User: My target is a tail assembly chaperone from Corynebacterium, or possibly one domain of it.

Target sequence: MALEKFHYEHGNKKISLPKFNQLPFGTMRKIRRESMEEQMFLMFELAADEKSLAVLDTMTMDEINDLVIAWQDDSGITQGES

Starting minibinder, 83 residues: SEKQEIINAGAKYFEKNKERILKEAEENDKTTVTFEHKGKTYEVPLDTGKEVKRLKKSKFFSKRMIIFLPHLRFLIYLMLLLH

In silico complex, binder last:
């Protein structure tokens, strides 16, 4: 039950996700044995609301990559240059 | 938090070393990534070699995504390890 969300704009539409560092253990546990691409797909399916999933479904894989980088960066993970 | 610091260290290590890590996994069948933080060693399971080859053949994913997916898996497993 995360009170703070990660917000991302794609065009004029918005995606809302839990903060990356606040993703539940159960989410990670459920996907741990899946292929790499399924881990990403299921992570979104488990974390995103229906409205955000609809926006995600319109995005290219490169756009998805940029989103995930921003998602991790919001939690202080991928930049490494704090 | 201590957990967050370890995750950040692992992520930074992976990003700095991603080409070597992916090469070792693909060419040498290495199944772990090891990094050090504050004098302690963390060994994270990461078996990506066959999957990277499969994804390259499919042509569905861009080169950027094929390099990124192992990083995402690394973070998933590191977060599981630290739980």

What is the site like?

Model: It is mostly helical, mixing nonpolar target residues such as F20, M36 and M40 with polar ones such as N21, E37 and Q39. Structures and binding outcomes here are all computed, not measured.

User: Is the binder variant N8H+H83I likely to gain or lose affinity?

Model: Likely to lose affinity. In helix 1, N8 hydrogen-bonds to the backbone of target G76, while histidine only grazes that loop. At the binder's end, I83 rests against target F25 just as H83 does. Binder Q4 also loses its hydrogen bonds, so the cost may lie in helix 1.

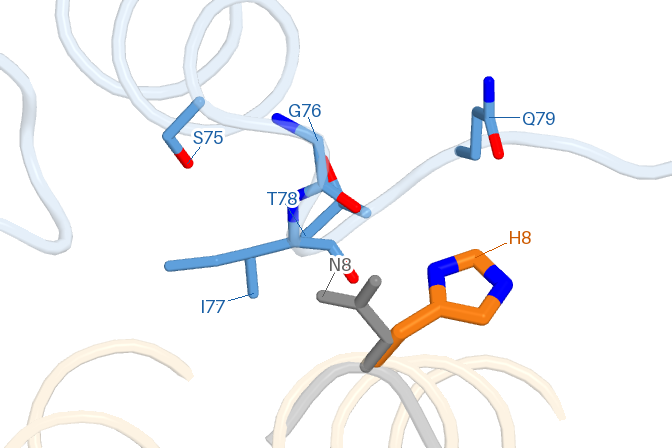
N8H beside target residues S75 to Q79, with the old side chain gray, the new one orange and the target blue. In every panel, a dashed line is a polar contact in that particular model; the text goes by what most predictions agree on, which may be fewer bonds.

User: Which better describes E51H+F68S: stronger than the starting design, or weaker?

Model: Weaker, by prediction. In helix 2, H51 stays against target S35 and M36 but lacks E51's hydrogen bond to the M36 backbone. In helix 3, F68 lies against target N65, V68 and Q72, whereas serine offers just a hydrogen bond to N65, probably a poor trade for a large ring.

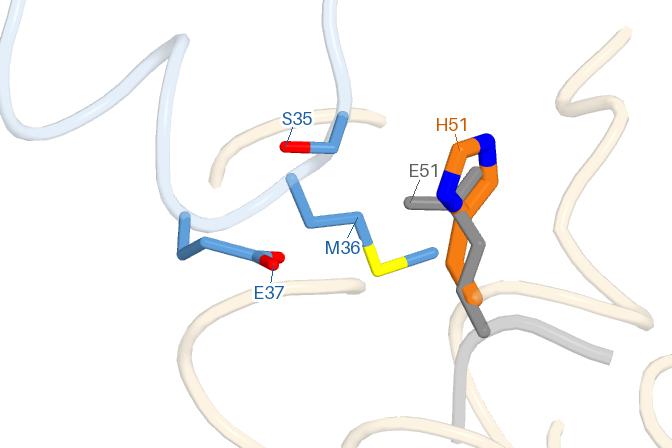
E51H beside target S35, M36 and E37.

User: Thinking about I7M+L72V. Worth it?

Model: Probably not; binding is predicted to fall sharply. I7 touches target I77, and L72 sits among target F20, M40 and M43. The variant cannot be placed reliably, so its contacts are unknown, but valine may be too short for that nonpolar patch.

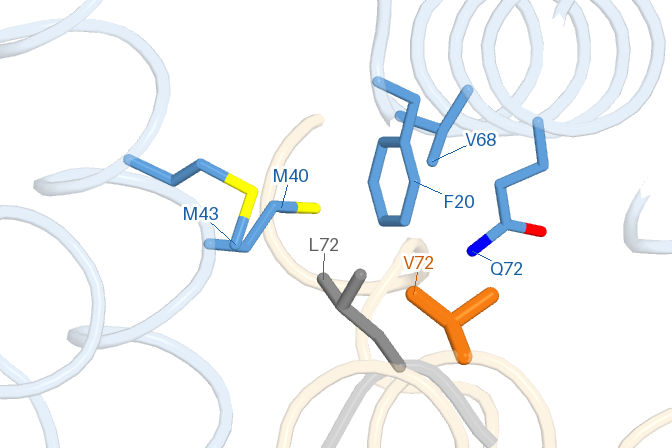
L72V laid onto the earlier pose, near target F20, M40 and M43.

User: With E51I+R73F, does the binder become less sticky?

Model: Yes, it is predicted to be far less sticky. E51 hydrogen-bonds to the backbone of target M36, and R73, in helix 3, to target Q39 and the E34 backbone. No dependable pose emerges, but neither new side chain can form such bonds, which may explain the drop.

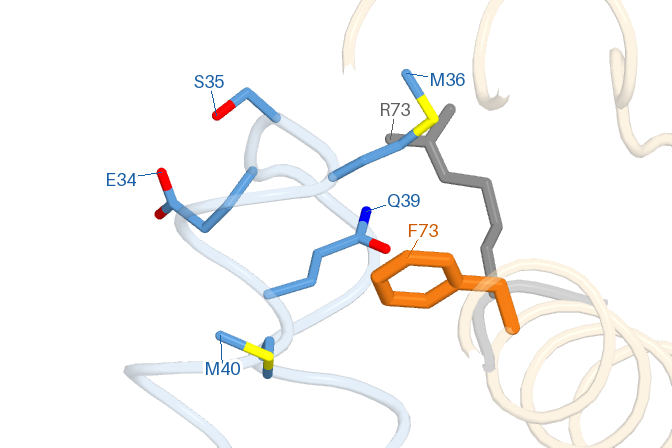
R73F near target E34, M36 and Q39.

User: Imagine a version differing from the start only by F61H+L80I. How would its affinity compare?

Model: Lower affinity is expected. The binder's loop residue F61 touches target E37, F41 and M61, while histidine finds no lasting contact. Late in helix 3, L80 reaches target F25, M28 and R32, but isoleucine keeps only R32. Both give up nonpolar contact, so either could be responsible.

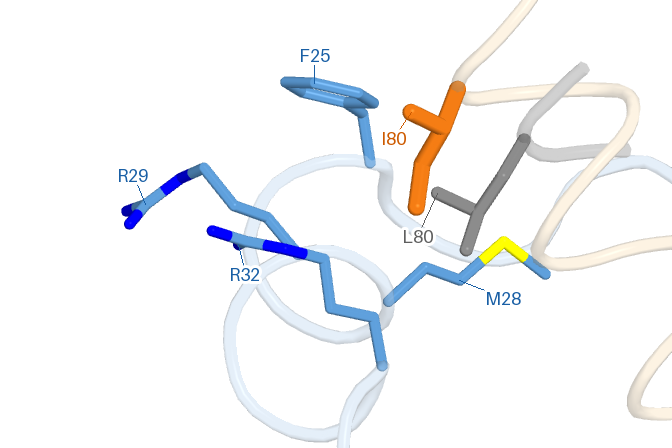
L80I near target F25, M28, R29 and R32.

User: Does P70F+R73L make this a weaker binder?

Model: Yes, much weaker in the prediction. Both helix 3 positions still touch target M36, but leucine lacks R73's hydrogen bonds to target E34 and Q39, and helix 1 loses contacts too. Extra packing on M36 from binder V52 and L55 apparently cannot compensate.

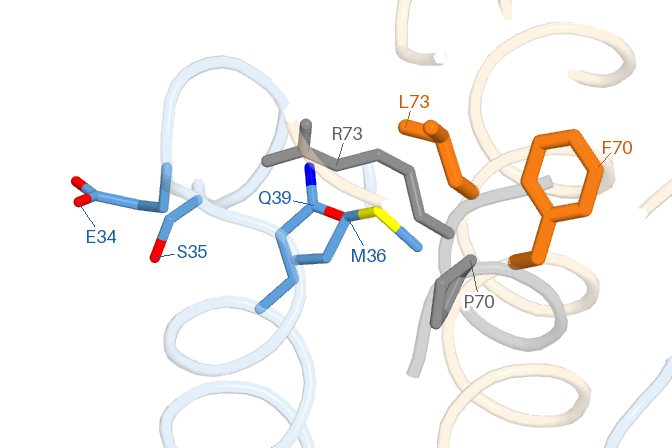
P70F+R73L near target E34, S35, M36 and Q39.

User: Is E51K+F61M likely to gain or lose affinity?

Model: Likely to lose a great deal. Lysine removes a like-charge pairing with target E37, but also the hydrogen bond to target M36 and the contact with S35. Of F61's target partners, methionine keeps E37 and loses F41 and M61. The whole pose shifts, so the cause is hard to assign.

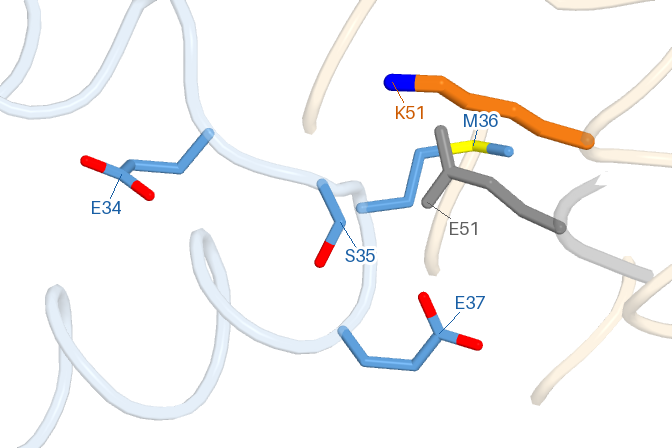
E51K beside target residues E34 to E37.

User: Is A11I+K12E a stronger binder than the start, or a weaker one?

Model: A stronger binder, as modelled. In helix 1, A11 touches target I77, while the larger isoleucine settles against target F20 and N21. Binder Q4, I7 and N8 also make new contacts with N21, as Q4 and I7 release their old ones. Position 12 has no stable contact before or after, so I11 is the likelier contributor, though no variant isolates it. Both mutations carry forward in the best design so far.

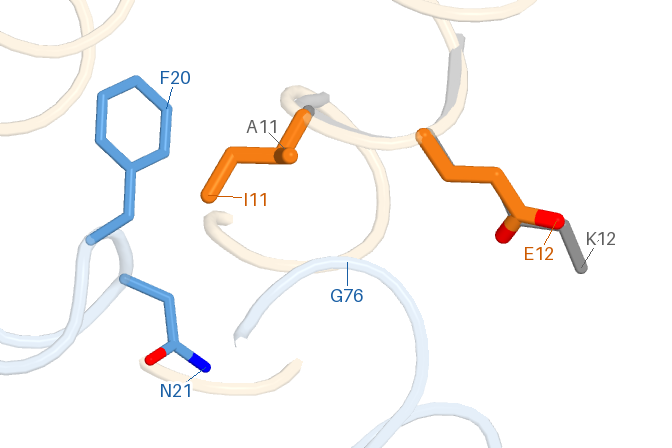
A11I+K12E near target F20, N21 and G76, with the old binder laid onto the new pose.

User: Would adding H71W+H83W be worth it?

Model: Probably not; binding is predicted to fall. H71, in helix 3, now touches target F20 and hydrogen-bonds to target Q72. Tryptophan touches both without that bond, and W83 simply retains target F25. Despite some added packing elsewhere, helix 1 loses contacts with target N21, which may also matter.

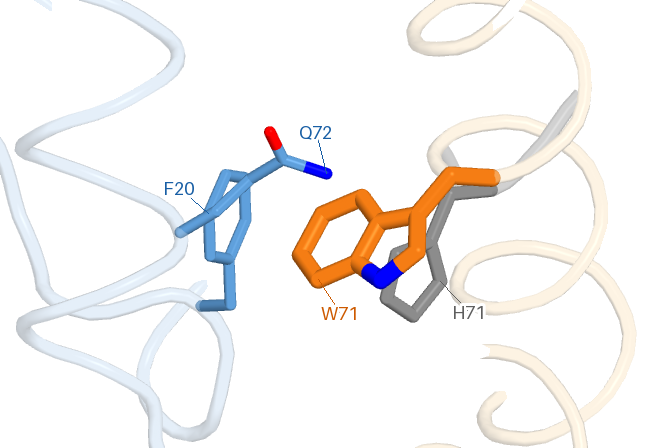
H71W beside target F20 and Q72.

User: Does M65H+I76E make the best design so far less sticky?

Model: Yes, far less sticky by prediction. In helix 3, M65 nestles among target M40, I64, N65 and V68, and I76 among target M28, I31, R32 and Q39. The variant has no trustworthy placement. Burying polar or charged groups against these partly greasy surfaces is probably costly.

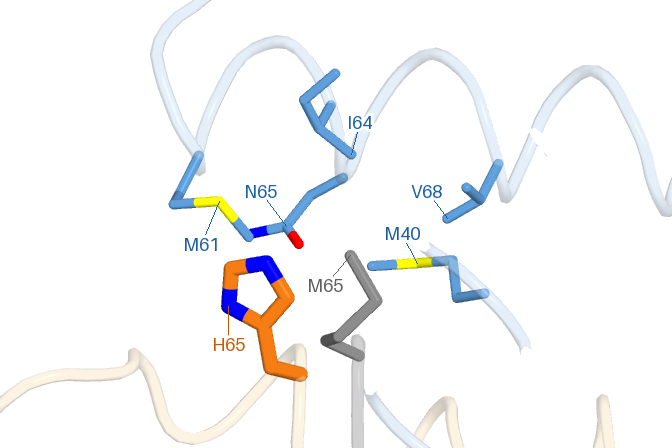
M65H laid onto the earlier pose, near target M40, I64, N65 and V68.

User: Suppose the only changes are N8D+F68N. How would affinity compare?

Model: Much lower affinity is computed. N8 now hydrogen-bonds to target N21, and F68 spans target F20, M40, V68, W71 and Q72. The new contacts are uncertain, but a small polar asparagine is unlikely to fill the ring's place.

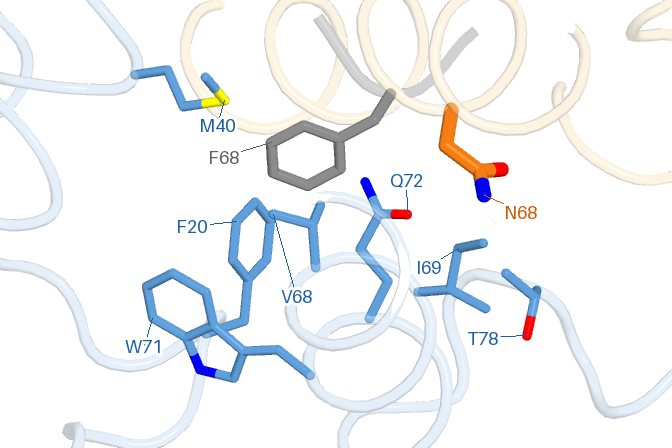
F68N among target F20, M40, V68, W71 and Q72.

User: I wonder whether L69Q+L72E weakens the binder.

Model: Yes, it is predicted to weaken greatly. In helix 3, L69 lies against target M36, E37 and M40, and L72 also meets M40. The variant finds no convincing pose, plausibly because polar side chains shed water there without gaining good partners.

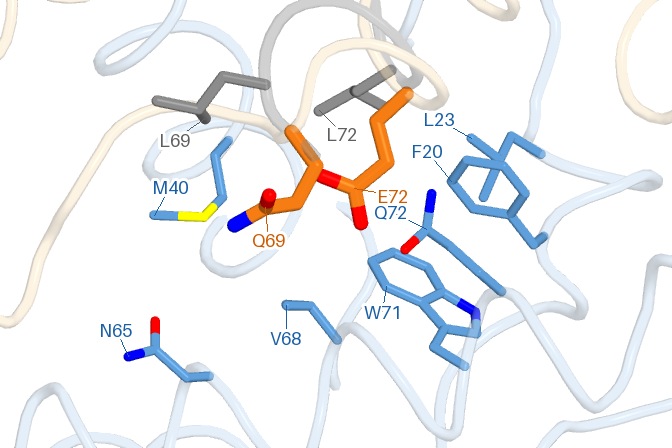
L69Q+L72E laid onto the earlier pose, near target F20, M40 and V68.

User: Assess N8K+L72N: a gain or a loss of affinity?

Model: Likely a large loss. It replaces both N8, which bonds to target N21, and the leucine against target M40, and no reliable pose results. Valine, glutamate and asparagine at 72 all accompany steep drops, suggesting that size and greasiness both count, though each comes with another mutation.

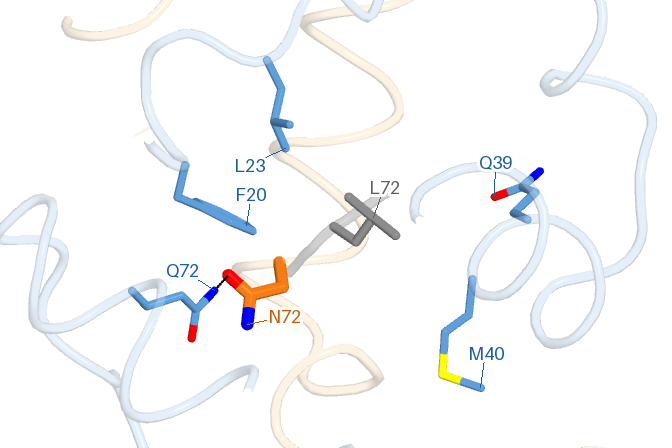
L72N near target F20, L23, Q39 and M40.

User: Is F68W+H71E stronger or weaker than the best design so far?

Model: Far weaker, as modelled, with the pose left uncertain. Tryptophan may be too bulky for F68's space by target M40, V68 and W71, and glutamate may be a poor substitute for H71 against target F20 and Q72.

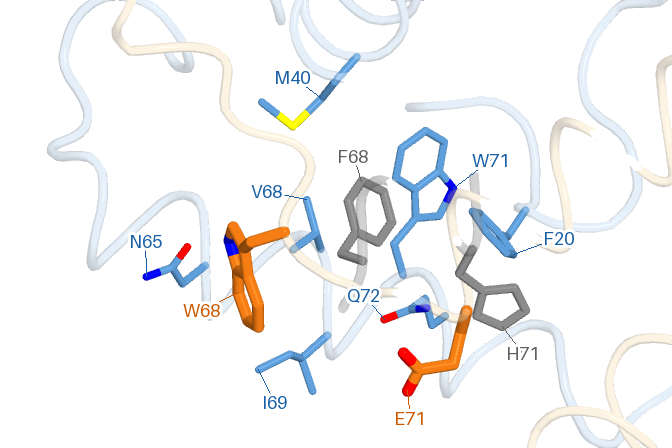
F68W+H71E laid onto the earlier pose, near target F20, M40, V68, W71 and Q72.

User: Thinking about E15R+P70A. Worth it?

Model: Probably, yes. A gain in binding is predicted. In helix 1, E15 only brushes target Q72, whereas arginine forms a salt bridge with target D73 and lies against G76. A70 largely gives up proline's contact with target M36, but binder L55 now meets M36, and L72 reaches target Q39. The charge pairing is a plausible cause, though alanine may also suit helix 3. Both mutations carry forward.

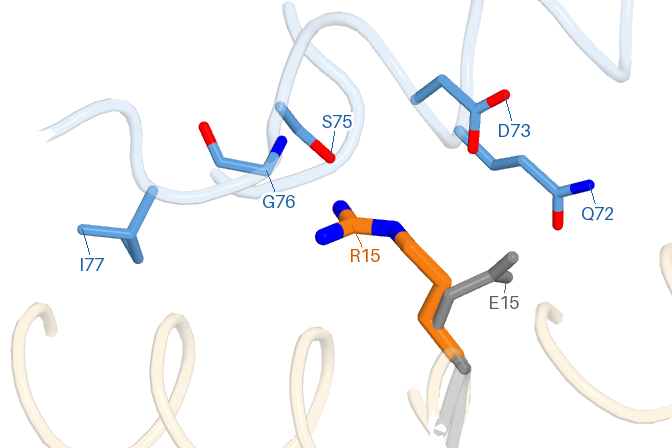
E15R near target Q72, D73 and G76.

User: With N8T+F68V on top of that, does the binder become less sticky?

Model: Yes, it is expected to be much less sticky. T8 bonds to the backbone of target G76 instead of N21, and binder Q4, I7 and I11 lose their N21 contacts too. V68 in the binder reaches only target V68 and I69, giving up the ring's contacts with target F20, M40, W71 and Q72. Either loss could contribute.

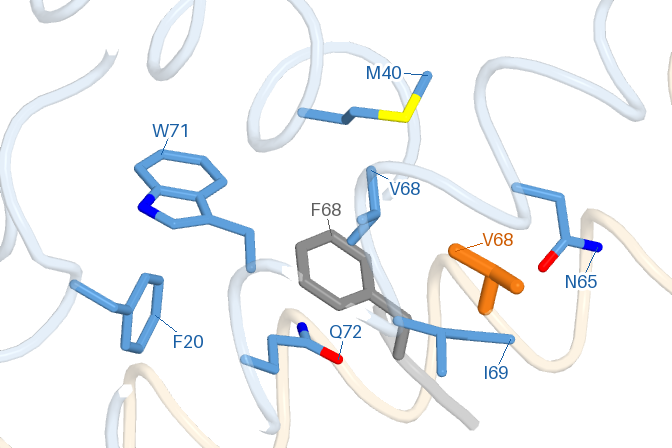
F68V among target F20, M40, V68, I69 and W71.

User: Which design is best overall, and what does this target want?

Model: The best carries A11I+K12E+E15R+P70A. It is predicted to bind better than the start, with a confidently modelled interface.

Final sequence: SEKQEIINAGIEYFRKNKERILKEAEENDKTTVTFEHKGKTYEVPLDTGKEVKRLKKSKFFSKRMIIFLAHLRFLIYLMLLLH

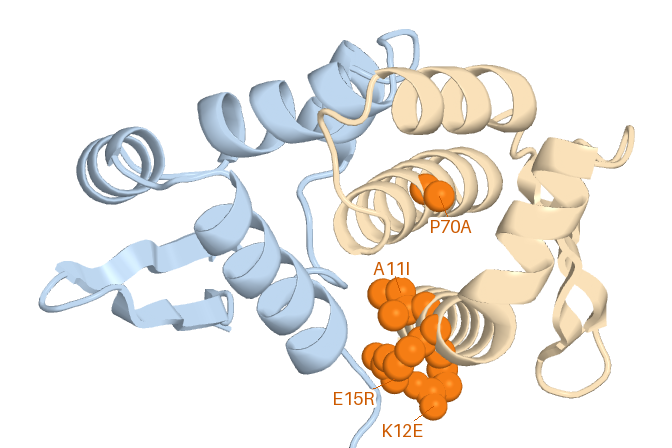
The final complex, with the target pale blue, the binder pale orange and side chains that differ from the start as orange spheres.

The predictions favor a nonpolar face on binder helix 3: M65, F68, L69 and L72 around target M40, with I76 and L80 toward target M28, R32 and F25. Aromatic F61 extends that face, while H71, R73 and E51 supply hydrogen bonds around it. On helix 1, they favor N8 and a larger nonpolar residue at 11 by target N21 and F20, plus a positive charge at 15 facing target D73.

They argue against polar or smaller residues on the nonpolar face, against either shrinking or enlarging F68, and against trading hydrogen bonds for greasy bulk. Because the mutations all come in pairs, each single-position preference remains an inference.